# Fitting a minibinder to a helical patch of biotin synthase

How does a small protein grip a helical surface where greasy side chains lie among polar ones? At this site on the radical SAM core domain of Methylobacterium nodulans biotin synthase, leucine, valine and isoleucine mingle with arginine, glutamine and threonine. A binder has to cover the former without stranding the latter away from water. All structures and outcomes here were computed and remain unverified by experiment.

Target sequence: ADIQRASLLSIKTGGCPEDCAYCPQSAHHKEAGIGRQRLMPVEAVLREAEAAKAAGATRFCMGAAWRQPKDGPEFDAVLAMVRGVRGLGMEACVTLGMLTPSQAERLAEAGLTAYNHNLDTGPDFYGDIISTRTYADRLNTLQAVRDAGIGVCCGGIIGMGEGVADRAAMLQVLANHAPHPESVPINALVAVAGTPLAERPPVDPLDLVRMCATARIVMPKARVRLSAGR

Starting binder: DNYSLRERVIVYYDDNNPDLLTEEEAMEFIELILLVFGVSNKEIDELLSGKRASTYAKLGPGNFKLLVAAKVVDGIDSYVLDIYKKN

Modelled complex:
């Protein structure tokens, strides 16, 4: 059986214009204390990918704190990063925020293996945690990614104040799509100082187990993943 | 109509054993799964109470039959959910 060993590099941090209540990357949550880092040079990213490969990783994942990448030099650099990671014989995965269909197609042409874009929660609760991006915006990005033939990694977070019906609705949205996501990361909220959710109580581990088990039952071919720390 | 069993979910419970789920916790597990299949709260209550033995559901391109029963499995009180998919 094949073993997927993934490495994650943050290629840009901080300054995200989204107001996600859980996220320290948001410019709206200045108290979170996350430092800003400009987009890494392509050469530096590829050195990190080489090191990850030497350490045994088979997939190299790159995330940027963007609402949506702008067409231009920074997006071109990300395409070059993807081509470079693929040239090392590794799978390439990115998280860049919202994508247009054209951007998804260019990522596919560069050889992108997977795109990580979470729904976060169910459609009825979503507006309670995010106001700068709609649920439809997230679904549109997922559609653009699927249309380009790129694998989807899509999941969410529990413990943000949502009810059981919201958790079920999120899984229903994922299970109603064809094909099901390649992976479904399920995260328990870790309350971060300086964000609006800083005072949320710890998630009951049983809720996380039920969520992951349910996802596995309804999407049997998907890789259901707990985040690190669970 | 020809349905095949795809998954059997057995949720053991014992209100007096701290190593097992309470009955309420077991019911909540089955409830979450049924909600994902789009089963109404009223019908979930009927399934868990035994007033209804089964229901039909659609999820994605699949058509399903869902059976819920309270049974003793391996000497332990349980809720059993059988998920059948139409061939």
């Amino acid at each position: 059986a094949d073993i997927q060993r993934a490495s994650l590099l943050s290629i840009k941090t901080g300054g995200c214009p989204e107001d996600c209540a859980y996220c320290p990357q948001s410019a709206h949550h200045k108290e979170a204390g996350i430092g800003r880092q400009r987009l890494m040079p392509v050469e530096a990213v590829l050195r990190e990918a080489e090191a990850a490969k030497a350490a045994g990783a088979t997939r190299f994942c790159m995330g940027a704190a963007w609402r949506q990448p702008k067409d231009g030099p920074e997006f071109d650099a990300v395409l070059a990063m993807v081509r470079g990671v693929r040239g090392l014989g590794m799978e390439a995965c990115v998280t860049l925020g919202m994508l247009t269909p054209s951007q998804a197609e260019r990522l596919a042409e560069a050889g992108l293996t997977a795109y990580n874009h979470n729904l976060d929660t169910g459609p009825d609760f979503y507006g309670d945690i995010i106001s700068t991006r709609t649920y439809a915006d997230r679904l549109n990005t997922l559609q653009a990614v699927r249309d380009a033939g790129i694998g989807v990694c899509c999941g969410g977070i529990i413990g943000m104040g949502e009810g059981v019906a919201d958790r079920a609705a999120m899984l229903q949205v994922l299970a109603n799509h064809a094909p099901h996501p390649e992976s479904v990361p399920i995260n328990a909220l870790v309350a971060v100082a300086g964000t609006p959710l800083a005072e949320r109580p710890p998630v009951d581990p049983l809720d996380l187990v039920r969520m992951c088990a349910t996802a596995r039952i309804v999407m049997p071919k998907a890789r259901v993943r707990l985040s690190a720390g669970r | 109509d020809n349905y095949s069993l795809r998954e059997r979910v057995i949720v053991y419970y014992d209100d007096n054993n701290p190593d097992l789920l309470t009955e309420e916790e077991a019911m909540e597990f089955i409830e979450l799964i049924l909600l994902v299949f789009g089963v109404s709260n009223k019908e979930i209550d009927e399934l868990l109470s035994g007033k209804r033995a089964s229901t039909y559901a659609k999820l994605g391109p699949g058509n399903f039959k869902l059976l819920v029963a309270a049974k003793v499995v391996d000497g332990i009180d349980s809720y059993v959910l059988d998920i059948y998919k139409k061939n």

Each round was compared with the baseline, the best design up to that point. Substitutions were always in the 87-residue binder, and the residues they contacted belong to the target.

## Round 1

Phenylalanine 37 to valine altered a first-helix residue that rested against the target's Val218. The substitution was predicted to be tolerated, but brought no gain and was not kept. Val37 only grazed Gln172 and Val218 while contacts elsewhere shifted, suggesting that the ring was dispensable.

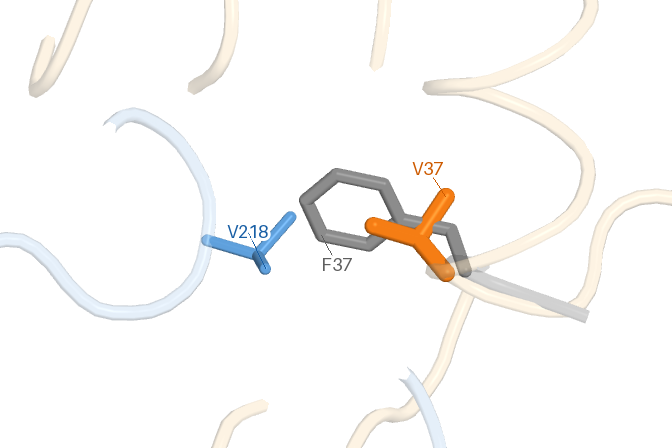
Phenylalanine 37 to valine beside Val218, with the old side chain gray, the new one orange and target residues blue. Throughout, dashed lines are the polar contacts of just the one model drawn; the text follows the consensus of the predictions, so the two can differ.

## Round 2

Glycine 62 to serine added a side chain in the third strand, where there had been no steady target contact. The prediction was damaging, and the baseline stayed. No reliable binding arrangement emerged. Contacts did not explain this, though the fold may need glycine's flexibility or small size here.

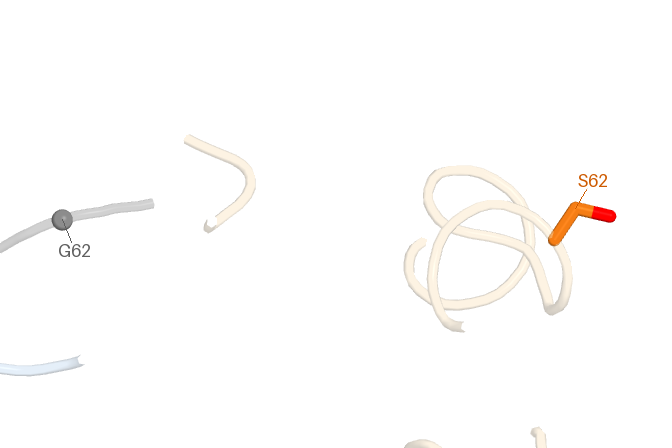
Glycine 62 to serine, overlaid on the baseline pose, with no target residue near enough to draw.

## Round 3

Leucine 32 to histidine came with leucine 35 to phenylalanine. Both leucines touched Val164 and Ala168, and Leu32 also reached Arg210 and Thr214. Predicted to be damaging, the pair was dropped. The binder's placement became uncertain, perhaps through added polarity at 32 or altered shape at 35.

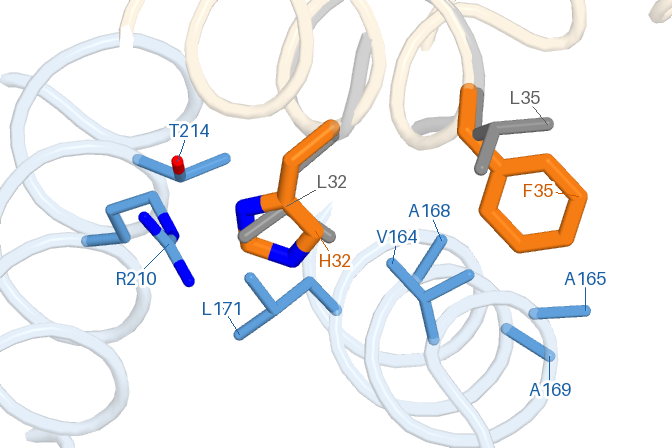
Leucine 32 to histidine and leucine 35 to phenylalanine, overlaid on the baseline pose near Val164, Ala168, Arg210 and Thr214.

## Round 4

Phenylalanine 29 to tyrosine accompanied leucine 32 to serine. Phe29 lay against Arg210 and Ala213, while Leu32 bridged two target helices. This combination was predicted to be damaging and was discarded. It gave no dependable pose. Small, polar serine plausibly left a gap, but tyrosine could also have contributed.

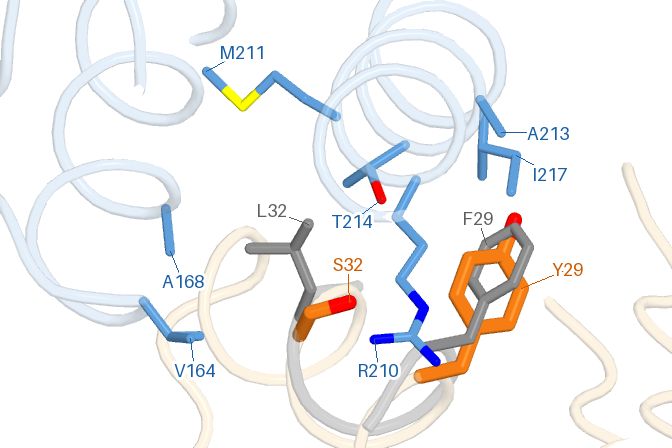
Phenylalanine 29 to tyrosine and leucine 32 to serine near Ala168, Arg210, Ala213 and Thr214.

## Round 5

Isoleucine 83 to threonine changed a fourth-strand residue that just brushed Ile217. The baseline stood, as the substitution was predicted to be damaging. The model could not place the binder with confidence. So faint a contact hardly explained that, and the binder's own hydrophobic packing may have suffered.

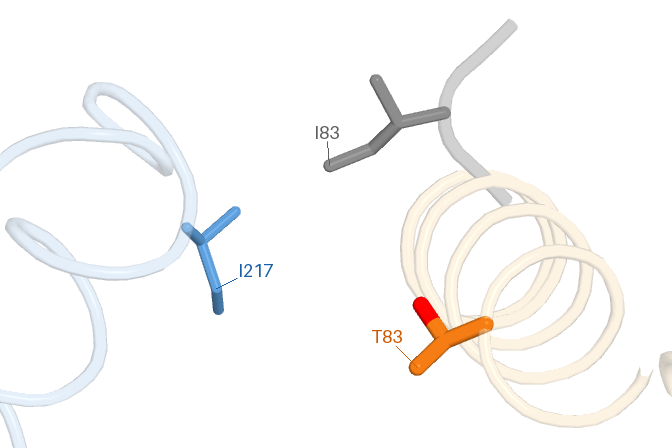
Isoleucine 83 to threonine, overlaid on the baseline pose near Ile217.

## Round 6

Glutamate 25 to tryptophan replaced a first-helix residue that leaned on Leu206. It was predicted to be strongly advantageous and became the baseline. Trp25 touched both Leu206 and Arg210, with a backbone hydrogen bond to the latter. A broad indole probably covered the leucine and the arginine's hydrocarbon stem better than a carboxylate could. The binder's Glu7 and Phe29 also gained contact with Ile217.

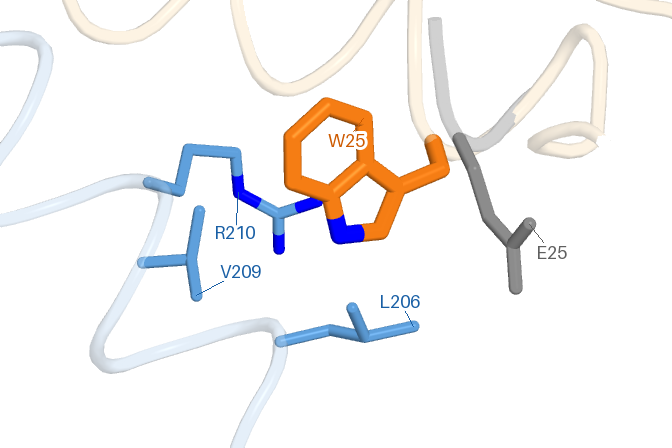
Glutamate 25 to tryptophan beside Leu206, Val209 and Arg210.

## Round 7

Leucine 35 to valine shortened a side chain that met Val164 and Ala168. The result was predicted to be severely damaging, so leucine stayed. Val35 retained only Ala168, and the binder's Leu21 and Leu32 each lost a contact. Shorter reach and valine's poorer helix propensity were plausible causes.

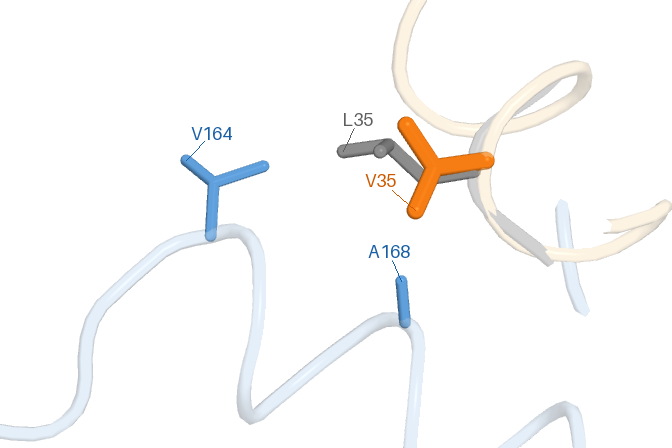
Leucine 35 to valine beside Val164 and Ala168.

## Round 8

Leucine 59 to valine trimmed a second-strand residue touching Ala175 and Val218. This was predicted to be damaging and was not retained. Val59 kept Ala175 but lost Val218, suggesting that leucine's longer, forked end was needed to span both helices.

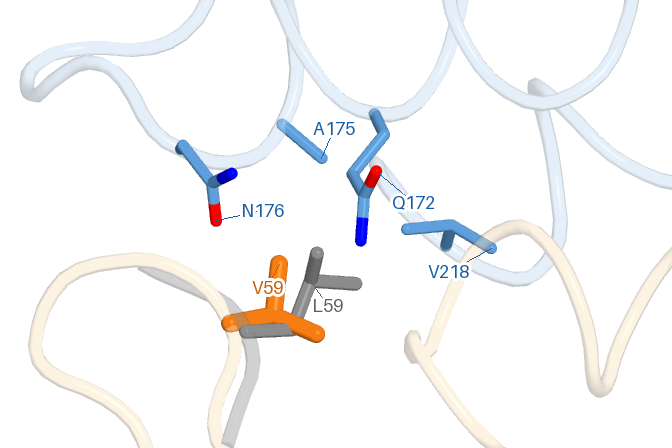
Leucine 59 to valine near Gln172, Ala175, Asn176 and Val218.

## Round 9

Phenylalanine 29 to histidine exchanged a ring that by then contacted Arg210, Ala213, Thr214 and Ile217. With an advantageous prediction, it entered the baseline. His29 kept those neighbors except Ile217, so extra contact did not explain the gain. A smaller, more polar ring may have suited the arginine and threonine.

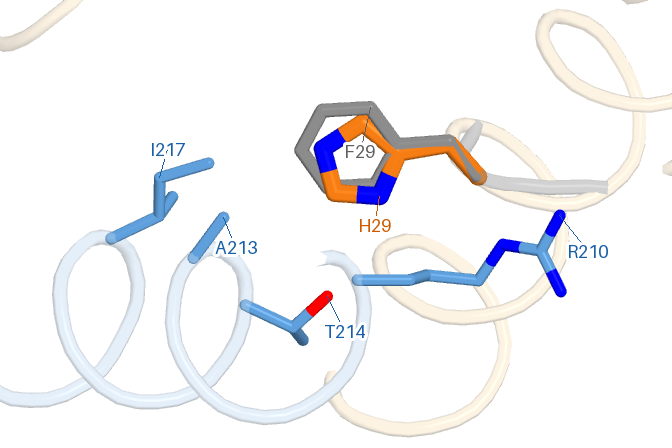
Phenylalanine 29 to histidine among Arg210, Ala213, Thr214 and Ile217.

## Round 10

Valine 36 to isoleucine enlarged a residue nestled among Ala168, Leu171, Gln172 and Val218, its backbone hydrogen-bonded to Gln172. The substitution was predicted to be highly damaging and was rejected. All those contacts survived, leaving no evident cause, though one added carbon might have crowded a snug hollow.

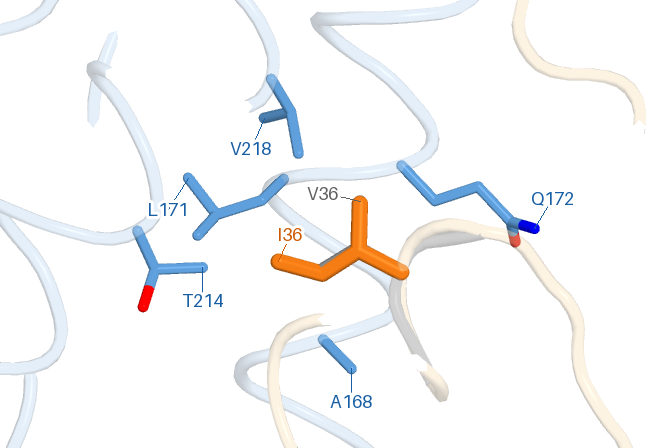
Valine 36 to isoleucine among Ala168, Leu171, Gln172 and Val218.

## Round 11

Histidine 29 to glutamine was paired with leucine 59 to histidine. His29 touched Arg210, Ala213 and Thr214, and Leu59 touched Ala175 and Val218. Together they were predicted to be very damaging, and neither was kept. No convincing complex formed in the model. Losing the ring at 29, putting a polar group at 59, or both could have been responsible.

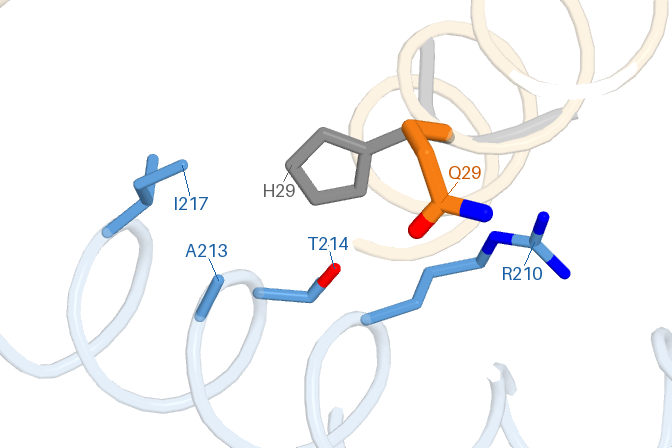
Histidine 29 to glutamine, overlaid on the baseline pose near Arg210, Ala213 and Thr214.

## Round 12

Histidine 29 to arginine and leucine 59 to isoleucine revisited those positions, beside Arg210 and Val218 respectively. The pair was set aside after a strongly damaging prediction. Arg29 hydrogen-bonded to Thr214 but lost Ala213 and put positive charge beside Arg210. Ile59 missed Val218, as valine had. Either substitution might have hurt.

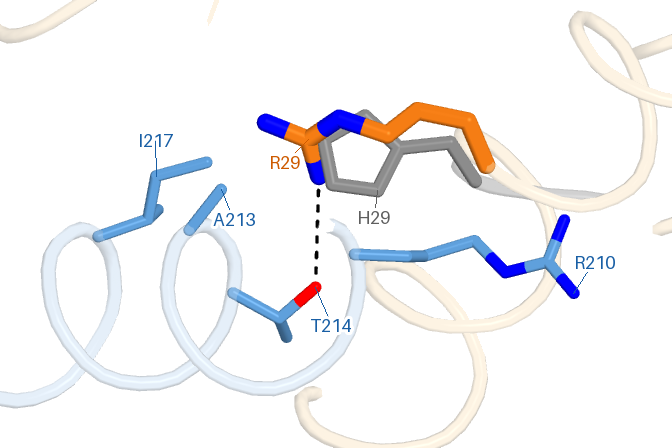
Histidine 29 to arginine near Arg210, Ala213 and Thr214.

## Round 13

Leucine 21 to valine changed a loop residue touching Leu206, while leucine 35 to glutamine changed the partner of Val164 and Ala168. They were predicted to be severely damaging and went no further. Val21 had no lasting target contact, and Gln35 merely skimmed Val164, Ala165, Ala168 and Gln172. Lost hydrophobic cover was a likely cause, with each substitution's share unknown.

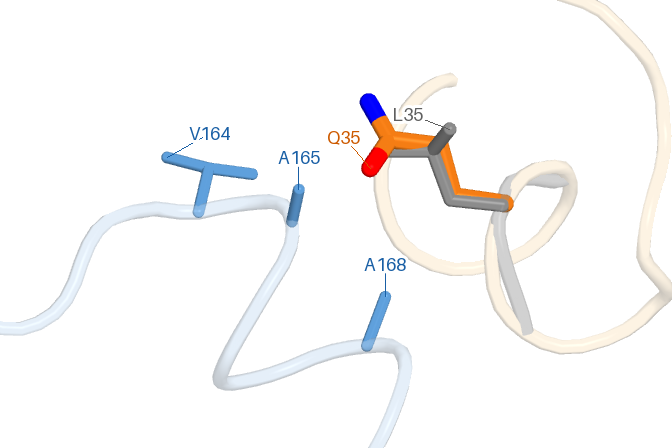
Leucine 35 to glutamine near Val164, Ala165 and Ala168.

## Round 14

Glutamate 24 to lysine was combined with leucine 32 to phenylalanine. Glu24 had no steady partner, whereas Leu32 met Arg167, Ala168, Arg210 and Thr214. The combination was predicted to be advantageous, and both joined the baseline. Phe32 kept those contacts and added Val164, Leu171 and Met211, consistent with better filling of the groove between helices. Lys24 stayed clear of the target, but a charge or helix effect could not be excluded.

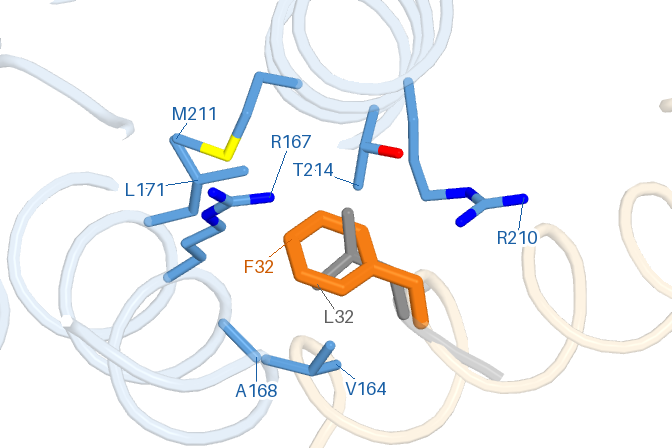
Leucine 32 to phenylalanine among Val164, Arg167, Ala168, Leu171, Arg210, Met211 and Thr214.

## Round 15

Glutamate 28 to phenylalanine replaced the acid that formed a salt bridge with Arg210. Predicted to be highly damaging, it was not adopted. The binder's position became unreliable, possibly because a bulky, nonpolar ring sat where the arginine had found a countercharge.

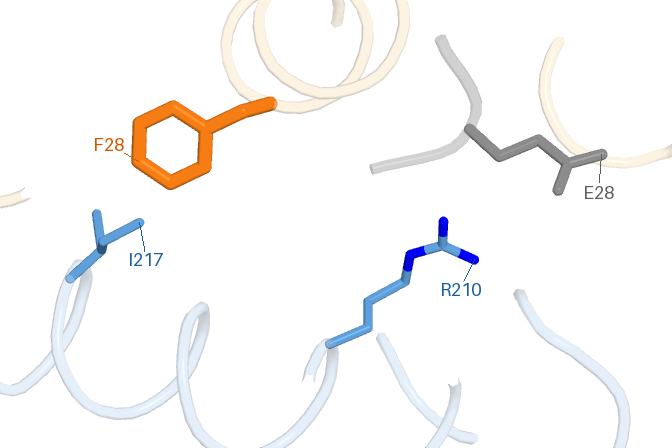
Glutamate 28 to phenylalanine, overlaid on the baseline pose near Arg210 and Ile217.

## Round 16

Alanine 53 to lysine altered a loop residue without a steady target contact. It was predicted to be tolerated, and the baseline was left unchanged. Lys53 found no partner either. The binder's Glu28 lost its salt bridge, so that bridge alone probably did not explain round 15.

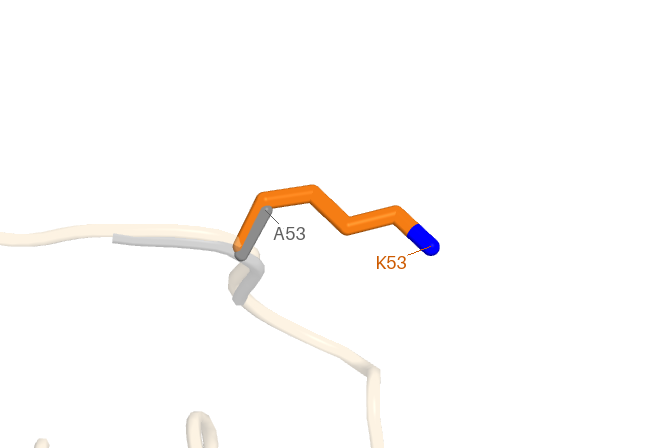
Alanine 53 to lysine, with no target residue near enough to draw.

## The final design

The best design came from round 14 and carried Lys24, Trp25, His29 and Phe32. It was predicted to be far better than the start, with a confidently modelled interface in which His29 also hydrogen-bonded to Arg210.

Final binder: DNYSLRERVIVYYDDNNPDLLTEKWAMEHIEFILLVFGVSNKEIDELLSGKRASTYAKLGPGNFKLLVAAKVVDGIDSYVLDIYKKN

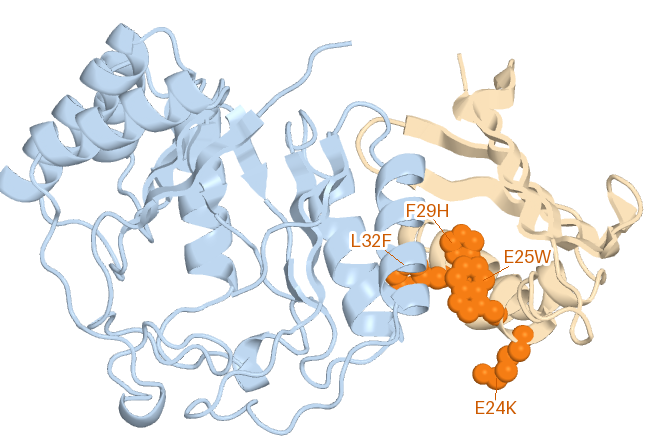
The final complex, with the target pale blue, the binder pale orange and the substituted side chains as orange spheres.

## What this target wants

The predictions favored a binder helix laid across the target's two helices, with tryptophan at 25 covering Leu206 and Arg210. The groove by Leu171 and Met211 appeared to suit a large nonpolar ring at 32, although that substitution was never tested alone. Near Arg210, the model preferred histidine at 29 and glutamate at 28.

Elsewhere it favored close fit: valine at 36, leucine at 35 to reach the Val164 and Ala168 patch, and leucine at 59 to span Ala175 and Val218. The binder's Val9, Leu21 and Ile33 supplied further hydrophobic contact, and its Gly60 backbone hydrogen-bonded to Asn176. Positions 37 and 53 accepted the substitutions tried.

The predictions argued against shortening 35 or 59, enlarging 36, or putting phenylalanine at 28. Polar residues at 32, 35 and 59 also fared poorly, though only in paired substitutions. Finally, they favored preserving the binder's Gly62 and Ile83, despite little or no contact with the target.